# A nanobody against a Collimonas DUF985 protein

The target is a DUF985 domain-containing protein from Collimonas.

Target sequence: MIFYLLPAEAISSWHSLKDTREVFKQISGASLFIPKIDASGHWRSEEEASYENDVVIEKNKAAGFGDWFGAYPNGEYGLVTCECRGPFEFAKFKIATPENLSDFHRQNPERQHMIDKLAPKSS

Starting nanobody, numbered sequentially: QVQLQESGGGLVQAGGSLRLSCAASGSTSGIGFMGWYRQAPGKEREQVAGIDRRDKTHYADSVKGRFTISRDNDTVYLQMNSLKPEDTAVYYCAAIVFDRYFPGLFTFYWGQGTQVTVSS

Here is the predicted structure of the unmutated complex.
């Protein structure tokens, strides 16, 4: 269990999971928004980790990679937990590439700011 | 911010070797993993090898036994031996930066890529 004090600039970049899970819980202050894009690149939803609703992102071994998702706070300060199953394994994450982001933009023209907000950084 | 600088790509005959380097600079204390990905034309970018701060390594099945990843502080290397034409791709360095106080949040960084071409 990991506790966060979320400054406004804290984010998780667009990624997808295989054979693992992440659980987001609000403890106090700002909630956490978790936007999702489906495997085909089309916007799915934005979930909110709130006092009344934990957000579970989980993908079983047999199904390959799931939805794309990231995270950002609803406000300037908050305390949330993010629990992951087991130690970090590189093979269980797919990091969004510039090609993925281009496809997200093409399929979701009304969501450009959110896609860019959670984009992996480029040197 | 983290900057990633790749080097070492080029043209090599099948059976040959190349060594790729990726030097990370900037705010590097939060880097928990670094690795190499590759992308052949018309294909998705795929993981090749990764290494963490404790030097635990991971390899794609297609490169096991031929490629070796290693690390010296914030620079990672990919030694590529017994190269095959199917290894031809742009190779990208990647880094995962974990928040010092909130390690469940992490930012991904991509390098600009270096071309590796393996001729028959």
């Amino acid at each position: 269990m990991i506790f966060y004090l979320l400054p406004a600039e804290a984010i998780s970049s667009w990624h997808s999971l295989k054979d693992t899970r992440e659980v987001f819980k609000q403890i106090s202050g700002a909630s956490l928004f978790i936007p999702k894009i489906d495997a085909s690149g089309h916007w799915r939803s934005e979930e909110e980790a709130s006092y009344e609703n934990d957000v579970v992102i989980e993908k079983n071994k047999a199904a390959g990679f799931g939805d794309w998702f990231g995270a950002y706070p609803n406000g300037e300060y908050g305390l949330v937990t993010c629990e992951c199953r087991g130690p970090f394994e590189f093979a269980k994450f797919k990091i969004a590439t510039p090609e993925n982001l281009s496809d997200f933009h093409r399929q979701n023209p009304e969501r450009q700011h959110m896609i860019d907000k959670l984009a992996p950084k480029s040197s | 911010q983290v900057q990633l600088q790749e080097s070492g790509g080029g043209l090599v005959q099948a059976g040959g070797s190349l060594r790729l380097s990726c030097a990370a600079s900037g705010s590097t204390s939060g880097i928990g993993f670094m690795g190499w990905y590759r992308q052949a034309p018309g294909k998705e970018r795929e993981q090749v090898a990764g290494i963490d701060r404790r030097d635990k390594t991971h390899y794609a099945d297609s490169v096991k036994g031929r490629f070796t990843i290693s690390r010296d502080n914030d620079t990672v290397y990919l030694q590529m031996n017994s190269l095959k034409p199917e290894d031809t791709a742009v190779y990208y360095c990647a880094a995962i930066v974990f928040d010092r106080y909130f390690p469940g949040l992490f930012t991904f960084y991509w390098g600009q890529g270096t071309q590796v071409t393996v001729s028959s």

All structures and binding outcomes here are computed, and none has been tested by experiment.

## The base of CDR3

The first variant is Y109K. The binder's Y109 rests against target K121. With this substitution, predicted binding goes down. No reliable pose emerges, but replacing a ring with a positive charge beside another lysine may cause repulsion.

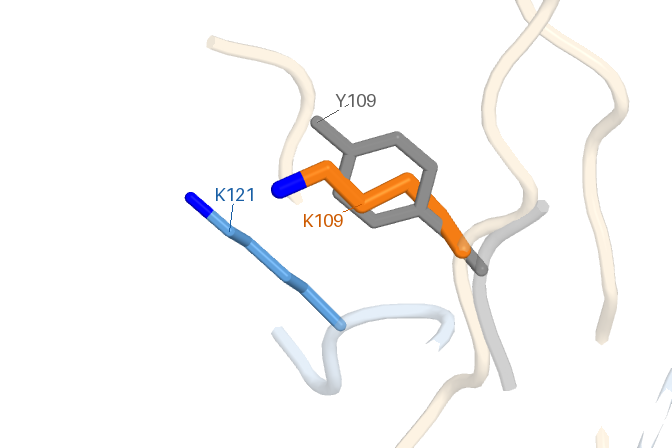
Y109K beside target K121, with the old side chain gray, the new one orange and target residues blue. Throughout, dashed lines are the polar contacts of just the one model drawn; the text follows the consensus of the predictions, so the two can differ.

I96Y alters a binder residue lying against target F88 and I95. It appears to have essentially no effect on predicted binding. Tyrosine keeps both contacts and reaches target F90, suggesting that there is room for a ring but little to gain. The working design retains I96.

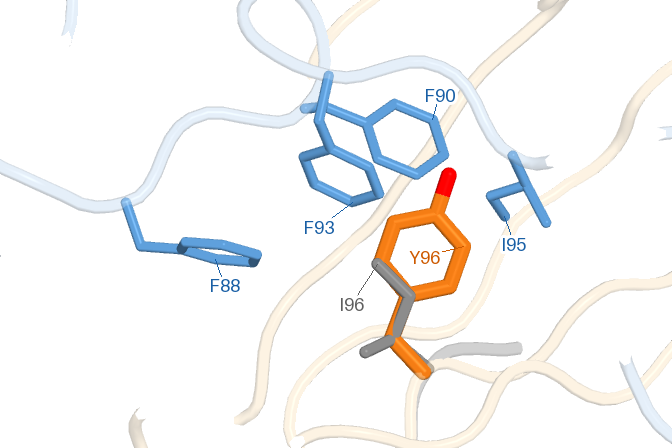
I96Y with target F88, F90, F93 and I95.

Next comes F108P+Y109W. Binder F108 touches target S13, H15, I95 and P120 and hydrogen-bonds through its backbone to S13 and K121, while Y109 meets K121. Computationally, this variant binds less well than the working design. W109 adds target S122, but P108 loses H15 and the S13 bond. Proline's lack of an amide hydrogen may matter, though the two substitutions cannot be judged separately.

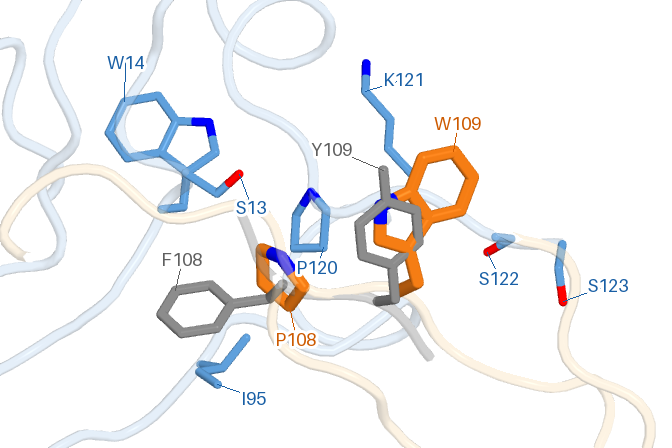
F108P+Y109W with target S13, I95, P120, K121 and S122.

## CDR3 along target S12 and S13

Binder F106 sits against target H15 and F93 and pairs with the backbone of S13. If we introduce F106Y, the model predicts tighter binding, and the variant becomes the working design. Those contacts persist, and new hydrogen bonds join the backbone of Y106 to target S12 and binder Q47 to the backbone of target F93. Tyrosine plausibly preserves the ring's fit while offering a hydroxyl to nearby target E22.

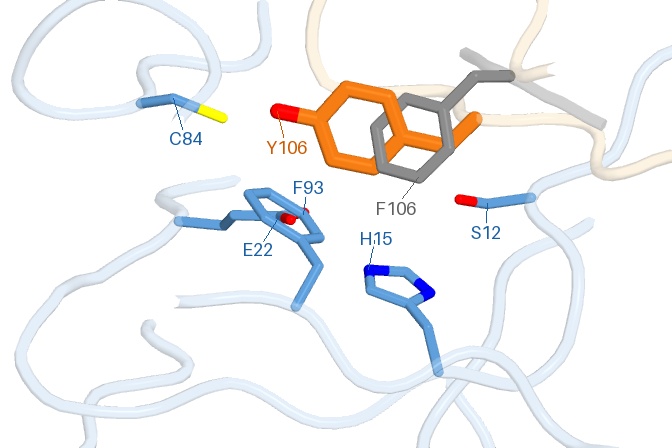
F106Y with target S12, H15, E22 and F93.

F98Y+T107D changes binder residues touching target F88 and K121, respectively. Predicted binding rises, and both substitutions are carried forward. Y98 still meets F88, while D107 hydrogen-bonds to target S13 and forms a salt bridge with K121. Charge pairing is an attractive explanation, although neither substitution is tested alone.

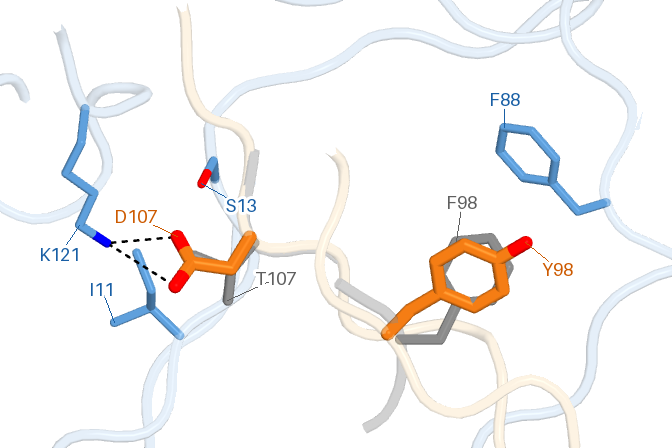
F98Y+T107D with target I11, S13, F88 and K121.

In Y98R+F108H, the binder exchanges the ring against target F88 and the ring among target S13, H15, I95 and P120. The pair appears to impair predicted binding severely and is dropped. With no dependable pose, the cause is uncertain, though both replacements bring polar groups to largely hydrophobic surroundings.

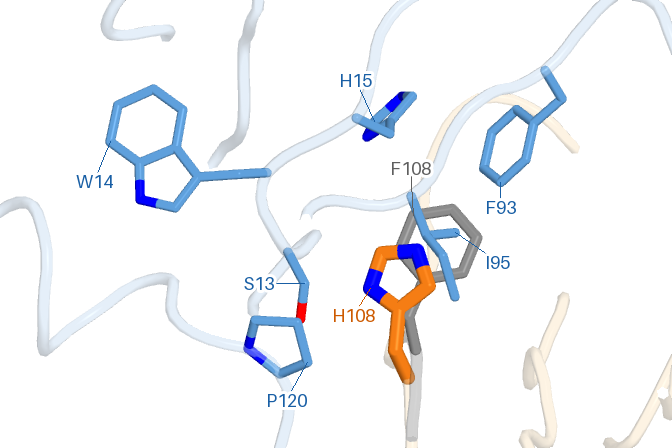
F108H with target S13, H15, F93, I95 and P120.

Y106I replaces a binder ring that now lies against target F88 and F93. In the computation, this variant binds far less favorably than the working design. Isoleucine keeps F93 and the backbone bonds to target S12 and S13, but loses F88. A shorter, branched side chain probably cannot fill the space as a flat ring does.

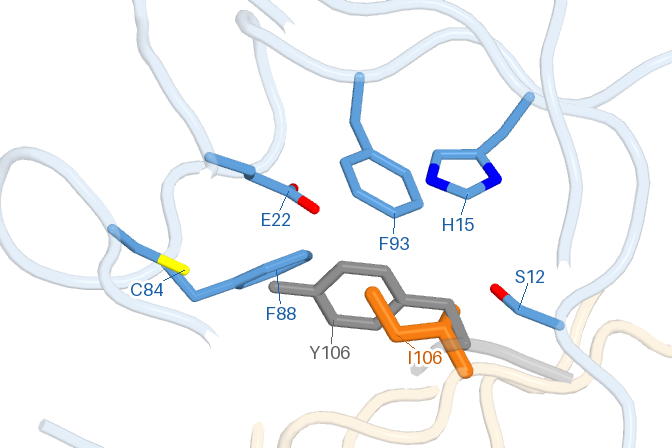
Y106I with target S12, H15, E22, F88 and F93.

## CDR2 and the body of CDR3

Binder G50, in CDR2, only grazes target F90. Introducing G50R gives much looser predicted binding. Arginine reaches F90, but binder Q47 loses its hydrogen bonds to the backbone of target F90 and F93, and binder Y37 loses target I95. The long, charged side chain seems to crowd its framework neighbors.

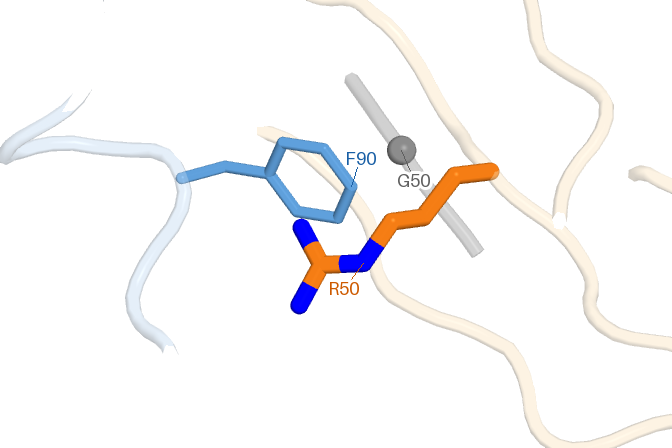
G50R beside target F90.

Y98T+F102G removes two CDR3 rings, one touching target F88 and the other target I2, F3 and Y4. Predicted binding goes up, and this becomes the working design. T98 has no lasting target contact and G102 only brushes Y4, but binder Y101 now meets target P7 and A10, and binder F108 reaches target F93. The smaller residues may together let the loop settle differently.

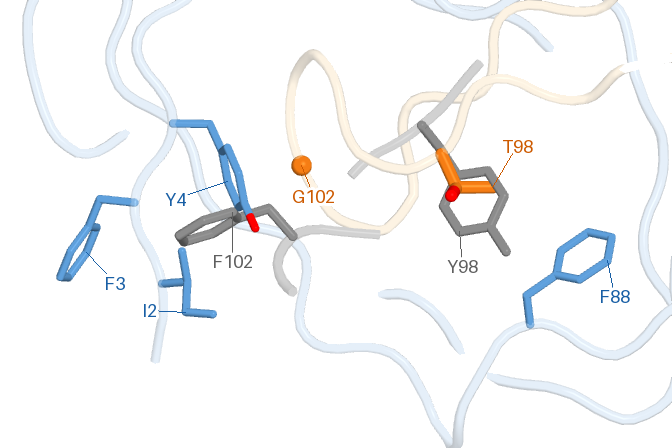
Y98T+F102G with target I2, F3, Y4 and F88.

F108T shrinks the binder side chain lying among target S13, H15, F93, I95 and P120. It appears to improve predicted binding and is kept. Threonine gives up H15 and P120 but retains both backbone bonds and adds a side-chain hydrogen bond to S13. Its hydroxyl and methyl group probably suit this boundary between polar and hydrophobic surfaces.

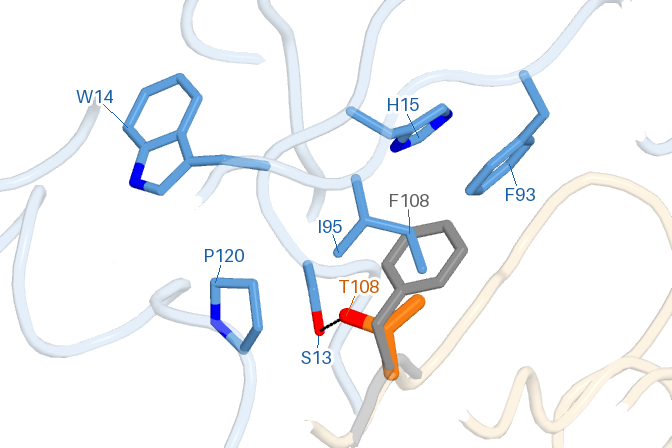
F108T with target S13, H15, F93, I95 and P120.

G104S adds a side chain where the binder passes lightly over target S12, E22, F24, C82 and C84. Computationally, the variant binds much less well than the working design. Serine presses against F24 and C82, and these added contacts do not explain the loss. The loop may need glycine's small size or unusual backbone angles.

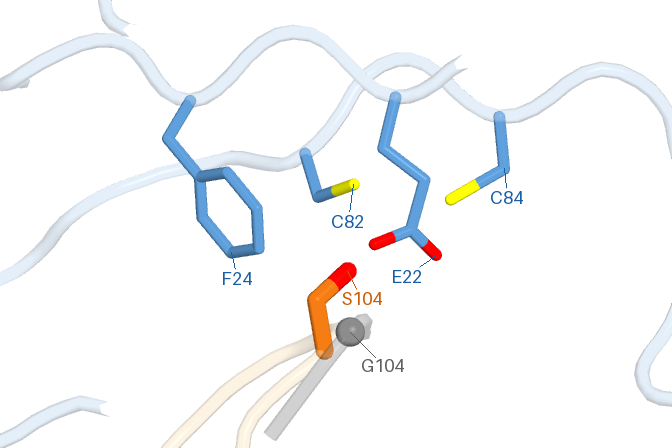
G104S with target E22, F24, C82 and C84.

Y106F removes the hydroxyl from binder Y106, which now hydrogen-bonds to target E22 while its ring touches H15, F88 and F93. With this substitution, we can expect looser binding, so tyrosine stays. The ring contacts and backbone bonds all survive, and only the E22 bond disappears. That points to the hydroxyl as tyrosine's advantage.

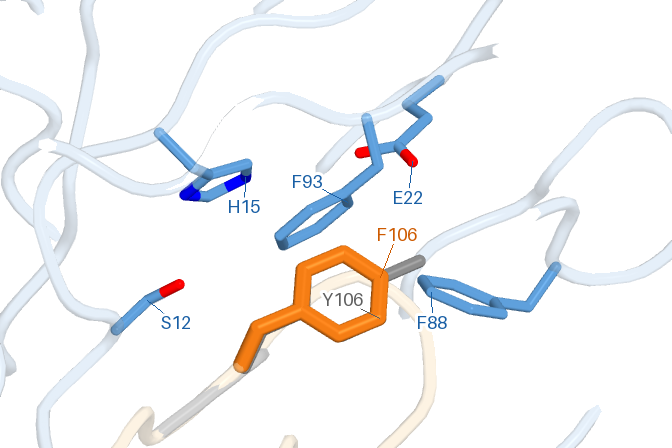
Y106F with target S12, H15, E22, F88 and F93.

## CDR1 and CDR2 around target F90

F33I+H58K replaces binder F33, which contacts target F88 and F90, and binder H58, which contacts target F90 and A91. Predicted binding falls sharply. The model finds no trustworthy pose. Losing two rings around F90 is a plausible cause, but neither substitution can be singled out.

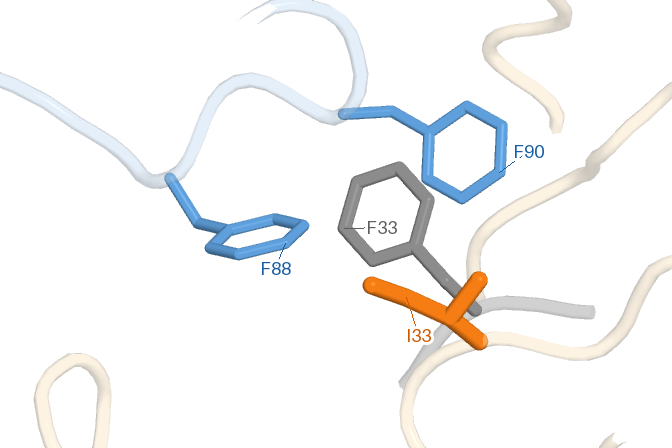
F33I with target F88 and F90.

G35E alters a CDR1 glycine that is only just in contact with target F90. It appears to weaken predicted binding greatly. Glutamate lies against F90, while binder Y37, I96 and T108 lose target F90, F88 and F93, respectively. A carboxylate here probably disrupts the packing and is costly to bury.

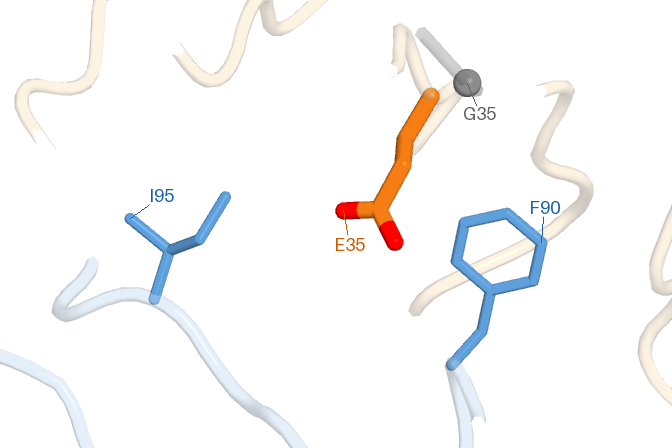
G35E with target F90 and I95.

## The tip of CDR3

Y101N replaces the binder ring resting on target P7 and A10. The variant is computed to bind less favorably than the working design. Asparagine touches target I2 instead, and the backbones of binder G102 and P103 hydrogen-bond to target Y4. These bonds apparently do not make up for the lost ring packing.

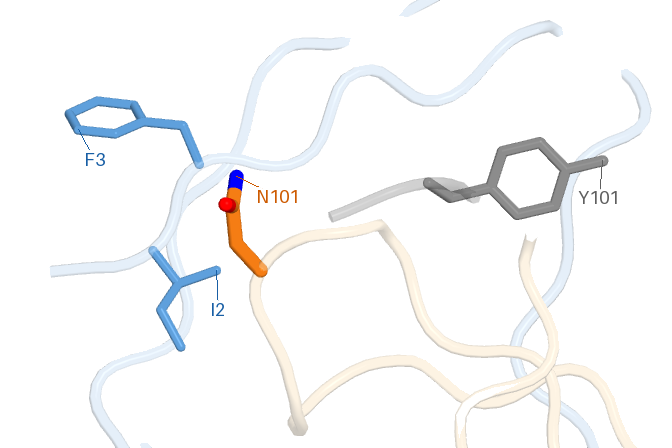
Y101N with target I2 and F3, the old binder laid onto the new pose.

Binder P103 sits against target C82. If we introduce P103F, the prediction is looser binding. The pose shifts: phenylalanine meets target I2, G86 and P87, binder Y101 leaves target P7 and A10, and binder L105 leaves target L6. Despite new contacts elsewhere, compact, rigid proline seems to position the loop better.

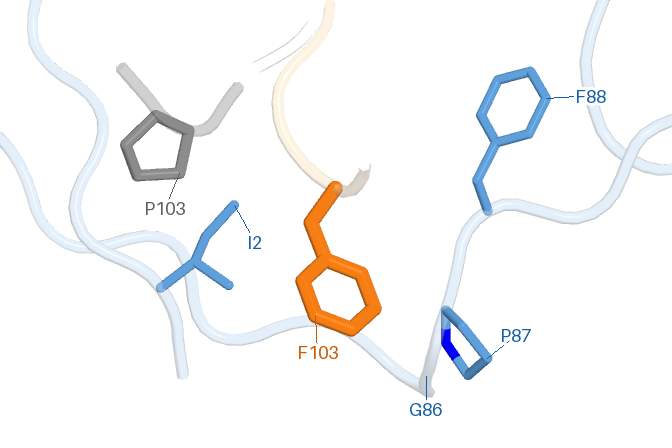
P103F with target I2, G86, P87 and F88.

## What this target wants

The best design carries F98T, F102G, F106Y, T107D and F108T. Its modelled interface is confident, and it is predicted to bind far better than the starting nanobody.

Final sequence: QVQLQESGGGLVQAGGSLRLSCAASGSTSGIGFMGWYRQAPGKEREQVAGIDRRDKTHYADSVKGRFTISRDNDTVYLQMNSLKPEDTAVYYCAAIVTDRYGPGLYDTYWGQGTQVTVSS

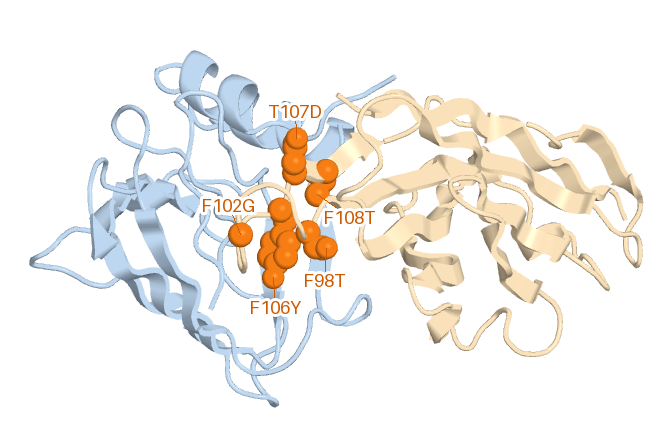
The whole final complex, with the target pale blue, the binder pale orange and side chains that differ from the start as orange spheres.

The predictions favor hydrophobic and aromatic cover for target F88, F90, F93 and I95, supplied by binder F33, Y37, H58, I96 and Y106. Binder W110 adds packing on target I95 and T97, and R45 pairs with target E99.

Along CDR3, they favor backbone bonds to target S12, S13, K121 and S123, supported by well-matched side chains. Tyrosine at 106 combines ring packing with a bond to target E22, and threonine at 108 bonds to target S13. Aspartate at 107 complements target K121, although its benefit is seen only alongside another substitution. The loop fares best with Y101, P103 and Y109 retained and with small residues at 98 and 102 together.

The predictions disfavor lysine at binder position 109, a branched aliphatic residue at 106, large charged residues at 35 or 50, and even serine at 104. All three of these glycines are best left alone, since the side chains tried there add target contacts yet sharply lower predicted binding.